# Refining a nanobody against the pyocin large subunit

A phenylalanine in a target loop presents its aromatic ring to the nanobody, a natural resting place for nonpolar side chains. It belongs to the bacterial pyocin large subunit, possibly represented here by a single domain, and the surrounding site mixes hydrophobic and charged residues.

Target: MSLGYFLRVGDSTTCGGKILIGDPTLQWYGVFAAREGDMVSCGNYPGIFKVSGGVAATFDEGQALAGSLDSFSSCPCQAKFIPTILDSYSKD

Starting nanobody: QVQLQESGGGLVQPGGSLRLSCAASGRILSYDAMSWFRQAPGKEREFVATAISAGGITFYADSVQGRFTVSRDNAKNTVYLQMNSLKPEDTAVYYCAIIRRSGSYDYDVYWGQGTQVTVSS

Predicted complex (target, then binder):
């Protein structure tokens, strides 16, 4: 059993990228939740990339929520996300 | 449809400051991400800073954190980038962009024309 954390707009990747946009209808402590398919920058490569992968059985208007164990950036680094909140989910 | 126009670029010495402006001529949604990107010669555009009006959200690329500040003036439909402690590696064309959700997995990006910033002695 592993513990994952939900992600928000502005959260960093391990390569220095940032989640650029998220869901205005769902907020964690006043900041928009991130979802699979949301745009993300990369600290090593120019361009705009996407959140790849989502938390199983979570849907917010047809998109899965992003989570630290289930999501990575589609940038060439395939970087992981660094959560800033303690709201969490279990993964086996 | 949104049209964006940057201004405020120029030549500045290392350690100097500039303030860039991005005026929008179209509807800006409160949930749009208003971002700054830059493109150095021979490179692709890279992220610099973002402001989202809803929630007062701002964030920056690590390379500019603590030196650059993004802000909005909703009455003027304008976003600003205050650039302090400028370095030669900040030399680039700076582009304003709006990133807008257009569907579940789709986003539109609207770009301005760019404004040149040159940092050299």
């Amino acid at each position: 059993m592993s513990l994952g954390y939900f992600l928000r707009v502005g959260d960093s990747t391990t390569c220095g990228g940032k989640i650029l946009i998220g869901d205005p209808t769902l907020q964690w402590y006043g900041v928009f939740a991130a979802r699979e398919g949301d745009m993300v920058s990369c600290g090593n490569y120019p361009g705009i990339f996407k959140v790849s992968g989502g938390v199983a059985a979570t849907f917010d208007e047809g998109q899965a929520l992003a989570g630290s164990l289930d999501s990575f950036s589609s940038c060439p680094c395939q970087a992981k996300f660094i959560p800033t909140i303690l709201d969490s989910y279990s993964k086996d | 449809q949104v049209q964006l126009q940057e201004s405020g670029g120029g030549l500045v010495q290392p350690g100097g400051s500039l303030r860039l402006s991005c005026a929008a001529s179209g509807r800006i949604l409160s949930y749009d991400a208003m971002s700054w990107f830059r493109q150095a010669p021979g490179k692709e555009r890279e992220f610099v800073a973002t402001a989202i009006s809803a929630g007062g959200i701002t964030f920056y690329a690590d390379s500019v954190q603590g030196r650059f500040t993004v802000s909005r003036d909703n009455a003027k439909n304008t976003v600003y980038l205050q650039m302090n402690s400028l370095k030669p590696e900040d030399t680039a064309v700076y582009y304003c962009a709006i990133i807008r959700r257009s569907g579940s997995y789709d986003y539109d990006v609207y770009w301005g024309q760019g404004t040149q910033v040159t940092v050299s002695s």

Every structure and binding outcome here is computed, not measured. Numbering is sequential along each chain rather than following an antibody scheme. Each candidate is built from the incumbent, the best design so far, and compared with it.

## A to G at position 54, I to M at position 57, S to R at position 104

In the binder's CDR2, A54 rests on target F32, and I57 on V31 and F32. In CDR3, S104 touches target Q63 and makes a backbone hydrogen bond to it.

This variant's predicted affinity decreases, and no reliable pose emerges. Weaker packing around F32 could contribute, but the substitutions cannot be judged separately.

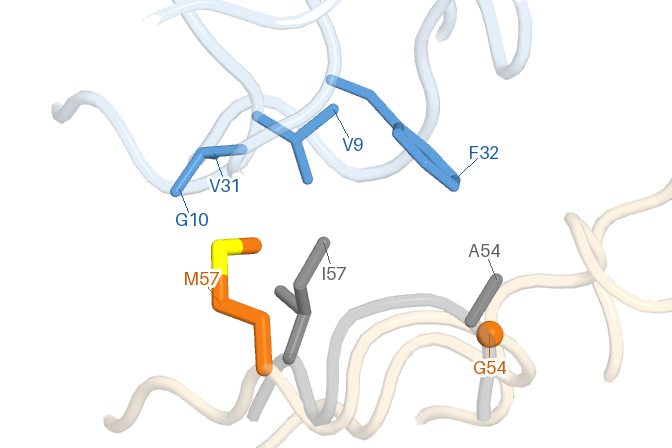
Positions 57 (I to M) and 54 (A to G) near target V31 and F32, with old side chains gray, new ones orange and target residues blue. In every panel, a dashed line is a polar contact in that particular model; the discussion ignores those that don't recur across predictions.

## F to Y at position 59

Binder F59, in CDR2, lies against target V9, G10, K18, I19 and L20.

With tyrosine in place, the binder is predicted to underperform the incumbent, and its placement becomes uncertain. Tyrosine adds only a hydroxyl, so this largely nonpolar patch may lack room or a hydrogen-bond partner for it.

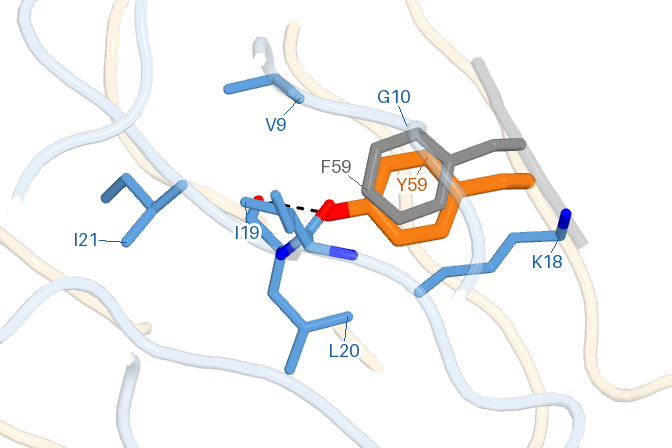
F to Y at position 59, with target V9, G10 and K18 through I21.

## A to V at position 54, I to V at position 99, V to L at position 109

Binder A54 touches target F32, while I99 and V109 in CDR3 meet target L20 and M39, respectively.

Relative to the incumbent, modelled binding deteriorates, leaving no dependable pose. All the new residues are hydrophobic, which suggests that shape matters too, though the responsible substitution is unknown.

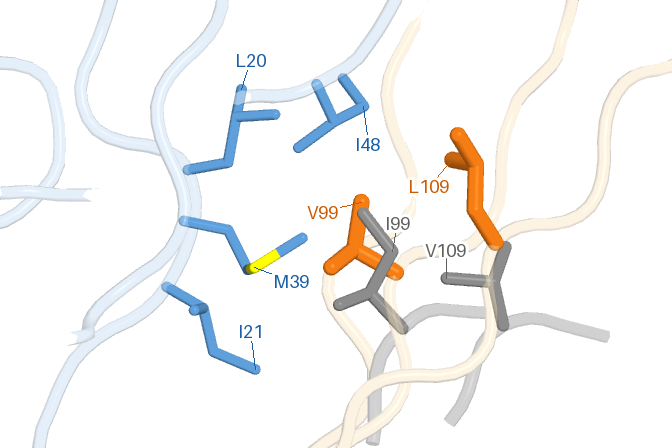
Positions 99 (I to V) and 109 (V to L), with target L20, I21, M39 and I48.

## I to D at position 57

Binder I57 covers target V31 and F32.

The aspartate variant's predicted affinity falls, and the complex cannot be modelled with confidence. A carboxylate here would probably shed water without finding a compensating partner on these nonpolar side chains.

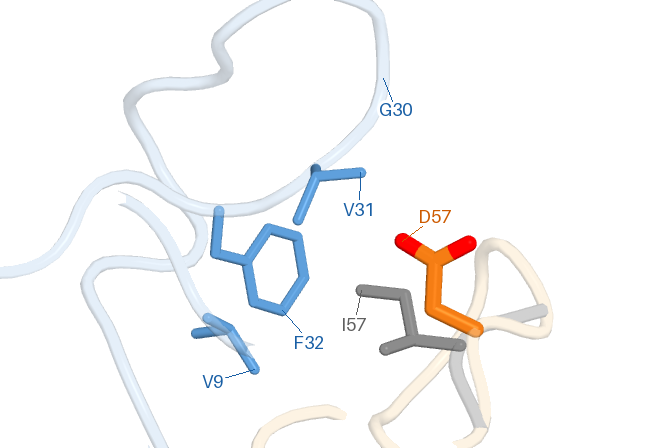
I to D at position 57, with target V9, G30, V31 and F32.

## I to R at position 52

Binder I52, also in CDR2, leans on target F32.

With arginine in place, the binder is expected to trail the incumbent, and no convincing pose appears. Arginine can stack on aromatic rings, but its length and charge may fit poorly where a compact hydrophobe sat.

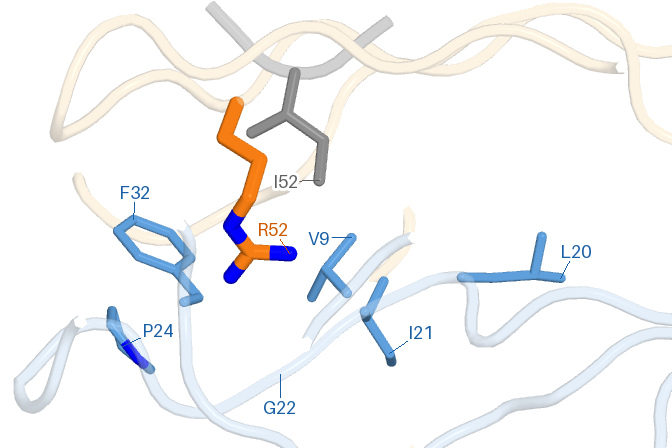
I to R at position 52, with target L20, I21, P24 and F32.

## S to Y at position 104

Binder S104 meets target Q63 through packing and a backbone hydrogen bond.

Predicted binding persists essentially unchanged, so the incumbent stays. Tyrosine keeps those interactions, rests against target G62 and hydrogen-bonds to its backbone. The added contacts may merely repay the cost of immobilizing a larger side chain.

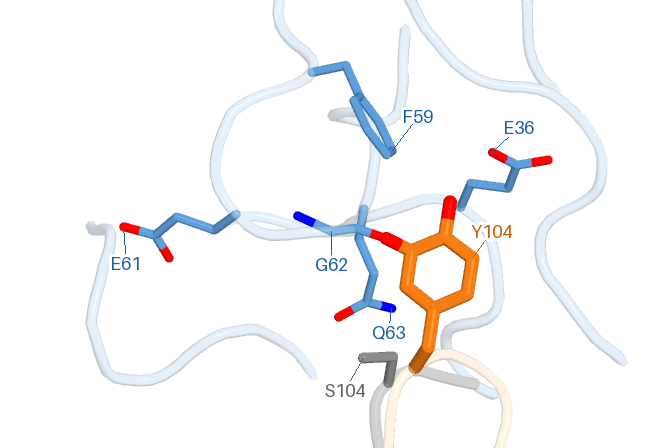
S to Y at position 104, with target E61, G62 and Q63.

## Y to N at position 31

Binder Y31, in CDR1, sits against target P24 and F32.

The asparagine variant's computed affinity is maintained, and the substitution is not adopted. N31 touches only P24, while binder V109 gains contact with target I48. The aromatic ring appears dispensable.

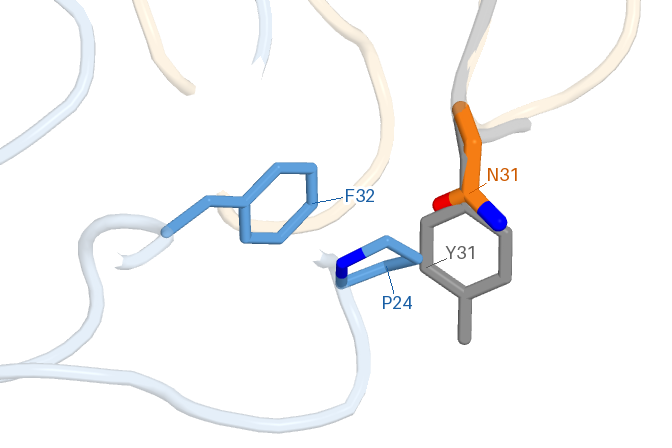
Y to N at position 31, with target P24 and F32.

## S to Q at position 104

The incumbent still has S104 against target Q63.

With glutamine in place, the binder is predicted to match the incumbent, which is retained. Q104 keeps the backbone bond to Q63 and hydrogen-bonds to the backbone of target E61 and G62, and binder V109 again reaches target I48. The new bonds plausibly just replace bonds to water.

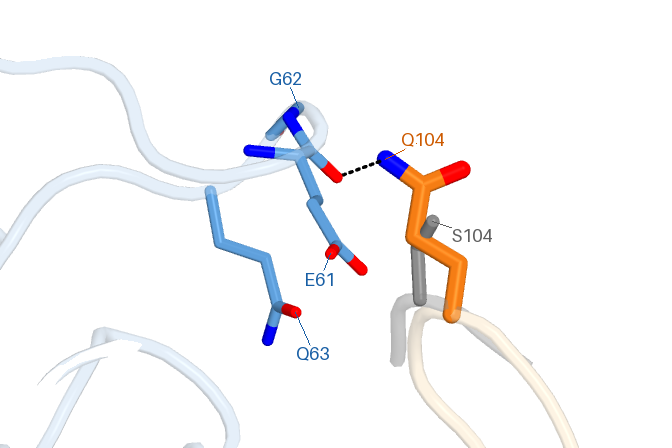
S to Q at position 104, with target E61, G62 and Q63.

## I to T at position 99

Binder I99 packs against target L20.

Modelled binding deteriorates, with no trustworthy pose to inspect. Threonine keeps the branching but is smaller and polar, so it probably covers the leucine less well.

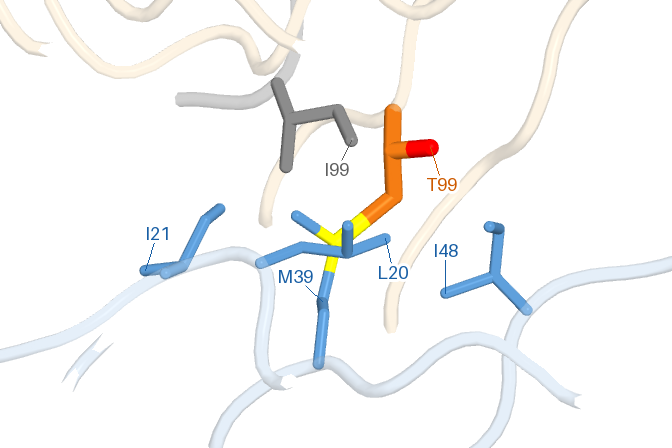
I to T at position 99, with target L20, I21, M39 and I48.

## Y to D at position 107

Binder Y107, in CDR3, touches target I21, D38 and M39 and hydrogen-bonds to D38.

The aspartate variant's predicted affinity increases greatly, and it becomes the incumbent. D107 keeps only the M39 packing and sits near the like charge of D38, so its own contacts do not explain the gain.

Nearby, binder Y105 gains a hydrogen bond to target E36 and a backbone bond to Q63. Binder S104 trades its bond to Q63 for one to the backbone of target E61, and binder I57 leaves target F32. Removing the bulky ring may let CDR3 settle more favorably.

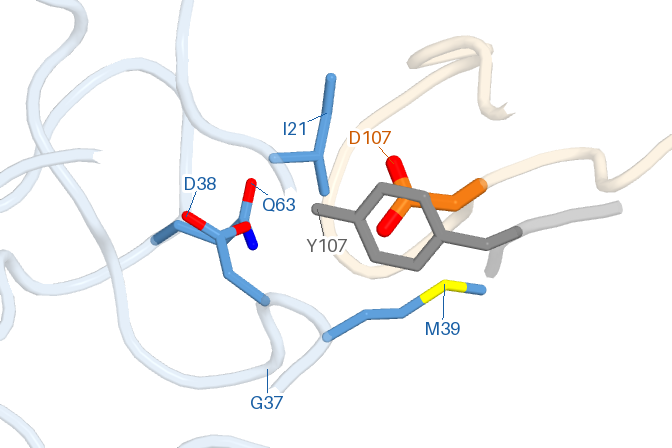
Y to D at position 107, with target I21, G37, D38 and M39.

## Y to S at position 31

Binder Y31 still contacts target P24 and F32.

With serine in place, the binder is predicted to outperform the incumbent and replaces it. S31 touches the same residues, so a small side chain may simply fit more easily. Asparagine brought no gain, though it was tested in an earlier background.

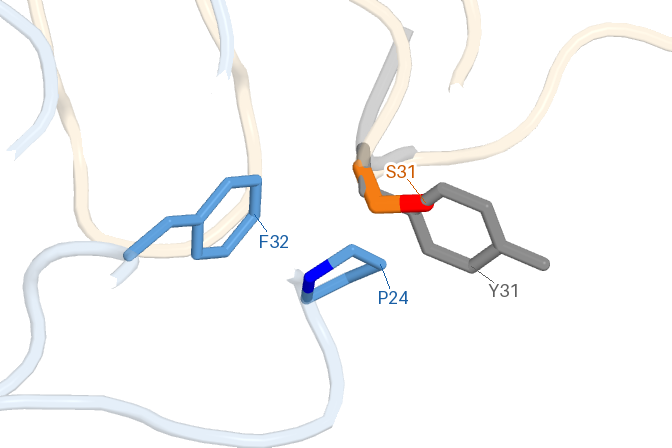
Y to S at position 31, with target P24 and F32.

## S to Y at position 104, in the current incumbent

Binder S104 now only grazes target Q63.

Computed binding remains about level, and serine stays. Tyrosine makes fuller contact with Q63, yet extra contact at this position again seems to count for little.

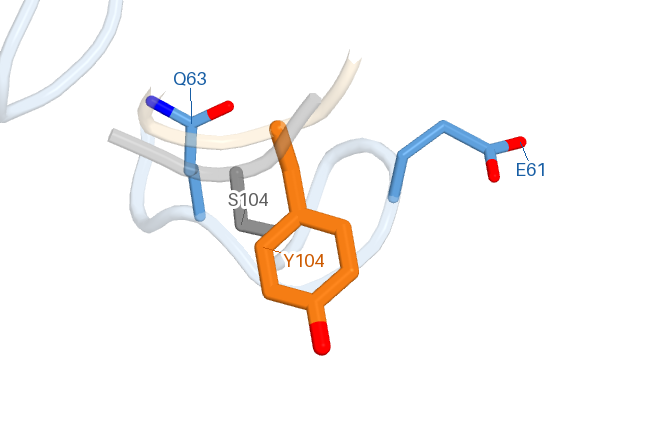
S to Y at position 104, with target E61 and Q63.

## I to V at position 99, Y to S at position 105, D to S at position 107

Binder I99 now touches target L20, I21 and M39. Binder Y105 lies against target E36 and Q63, hydrogen-bonding to E36, and binder D107 rests on M39 near D38.

This variant's predicted affinity drops sharply. V99 retains only M39, S105 exchanges the tyrosine's contacts for a backbone bond to target K50, and S107 still touches M39. Binder R101 and V109 gain contacts with target G37 and I48, while binder E46 leaves target P46. Shrinking several CDR3 side chains probably sacrifices too much packing, but none can be blamed alone.

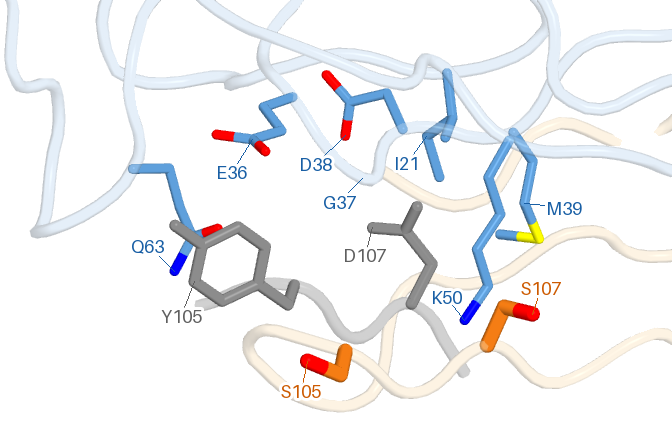
Positions 105 (Y to S) and 107 (D to S), with target E36, D38, M39, K50 and Q63.

## R to V at position 101

Binder R101, in CDR3, touches target P24 and R35, bringing positive charges together.

With valine in place, the binder is expected to beat the incumbent, and the substitution is kept. V101 nestles against target I21, G22, D23 and P24. Binder D106 gains a salt bridge to target K50, binder D107 bonds to the M39 backbone, and binder Y105 touches target G37, although binder D62 loses its salt bridge to target K18. Relief of repulsion and a compact nonpolar fit are the likely benefits.

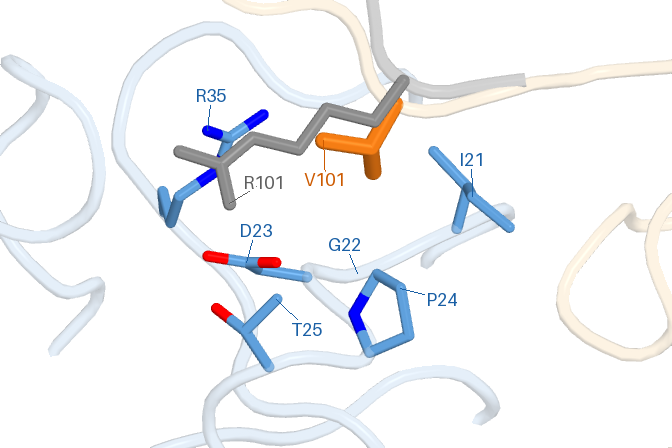
R to V at position 101, with target I21 through P24 and R35.

## A to L at position 54

Binder A54 rests on target F32.

Modelled binding is about the same, so alanine stays. Leucine also touches F32, and the bridge from binder D62 to target K18 returns. The position evidently has room for more bulk without profiting from it.

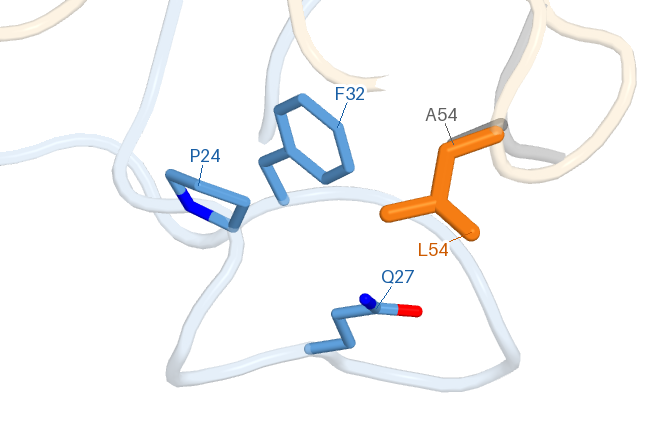
A to L at position 54, with target P24, Q27 and F32.

## S to A at position 53, S to I at position 104, D to E at position 107

Binder S53, in CDR2, has no consistent target contact, and S104 skims target Q63. Binder D107, still near target D38, now touches I21 and M39, forms a salt bridge with R35 and bonds to the M39 backbone.

This variant's predicted affinity increases, making it the incumbent. A53 likewise makes no lasting contact, I104 leans on target E61, and E107 keeps the aspartate's interactions while also packing against D38. Binder D62 regains target K18, while binder I99 loses target M39 and binder V101 loses target I21 and G22. Glutamate's longer reach may help, but the credit cannot be divided.

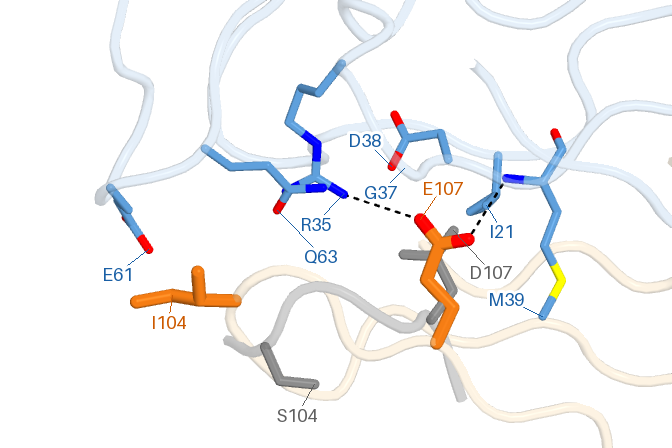
Positions 107 (D to E) and 104 (S to I), with target R35, D38, M39, E61 and Q63.

## The resulting design

The best design overall carries S31, A53, V101, I104 and E107. It is predicted to bind far better than the starting nanobody, with a confidently modelled interface.

Final nanobody: QVQLQESGGGLVQPGGSLRLSCAASGRILSSDAMSWFRQAPGKEREFVATAIAAGGITFYADSVQGRFTVSRDNAKNTVYLQMNSLKPEDTAVYYCAIIRVSGIYDEDVYWGQGTQVTVSS

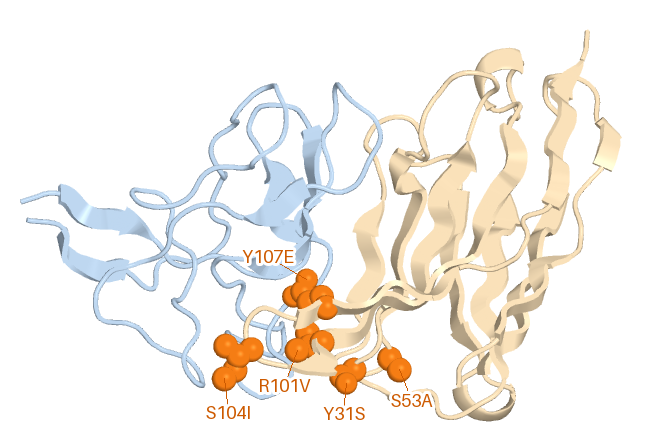
The final complex, with the target pale blue, the binder pale orange and side chains that differ from the start as orange spheres.

## What this target wants

The predictions favor nonpolar binder residues over the target's hydrophobic surface: I52 against F32, I57 against V31, F59 against V9 and L20, and I99 against L20 and I21. Charged or more polar replacements at these positions fare worse. The binder framework also contributes, though untested by substitution: F37 and W111 meet target I48, F47 meets L20, and D62 pairs with K18.

Near target R35, the predictions favor an acidic side chain at binder position 107 and a compact, uncharged one at 101, so avoid tyrosine at the former and arginine at the latter. Serine suits position 31. Y105, against target E36 and Q63, seems worth keeping, although it was never changed alone. Positions 54 and 104 tolerate larger side chains, but added bulk there brings no predicted gain by itself.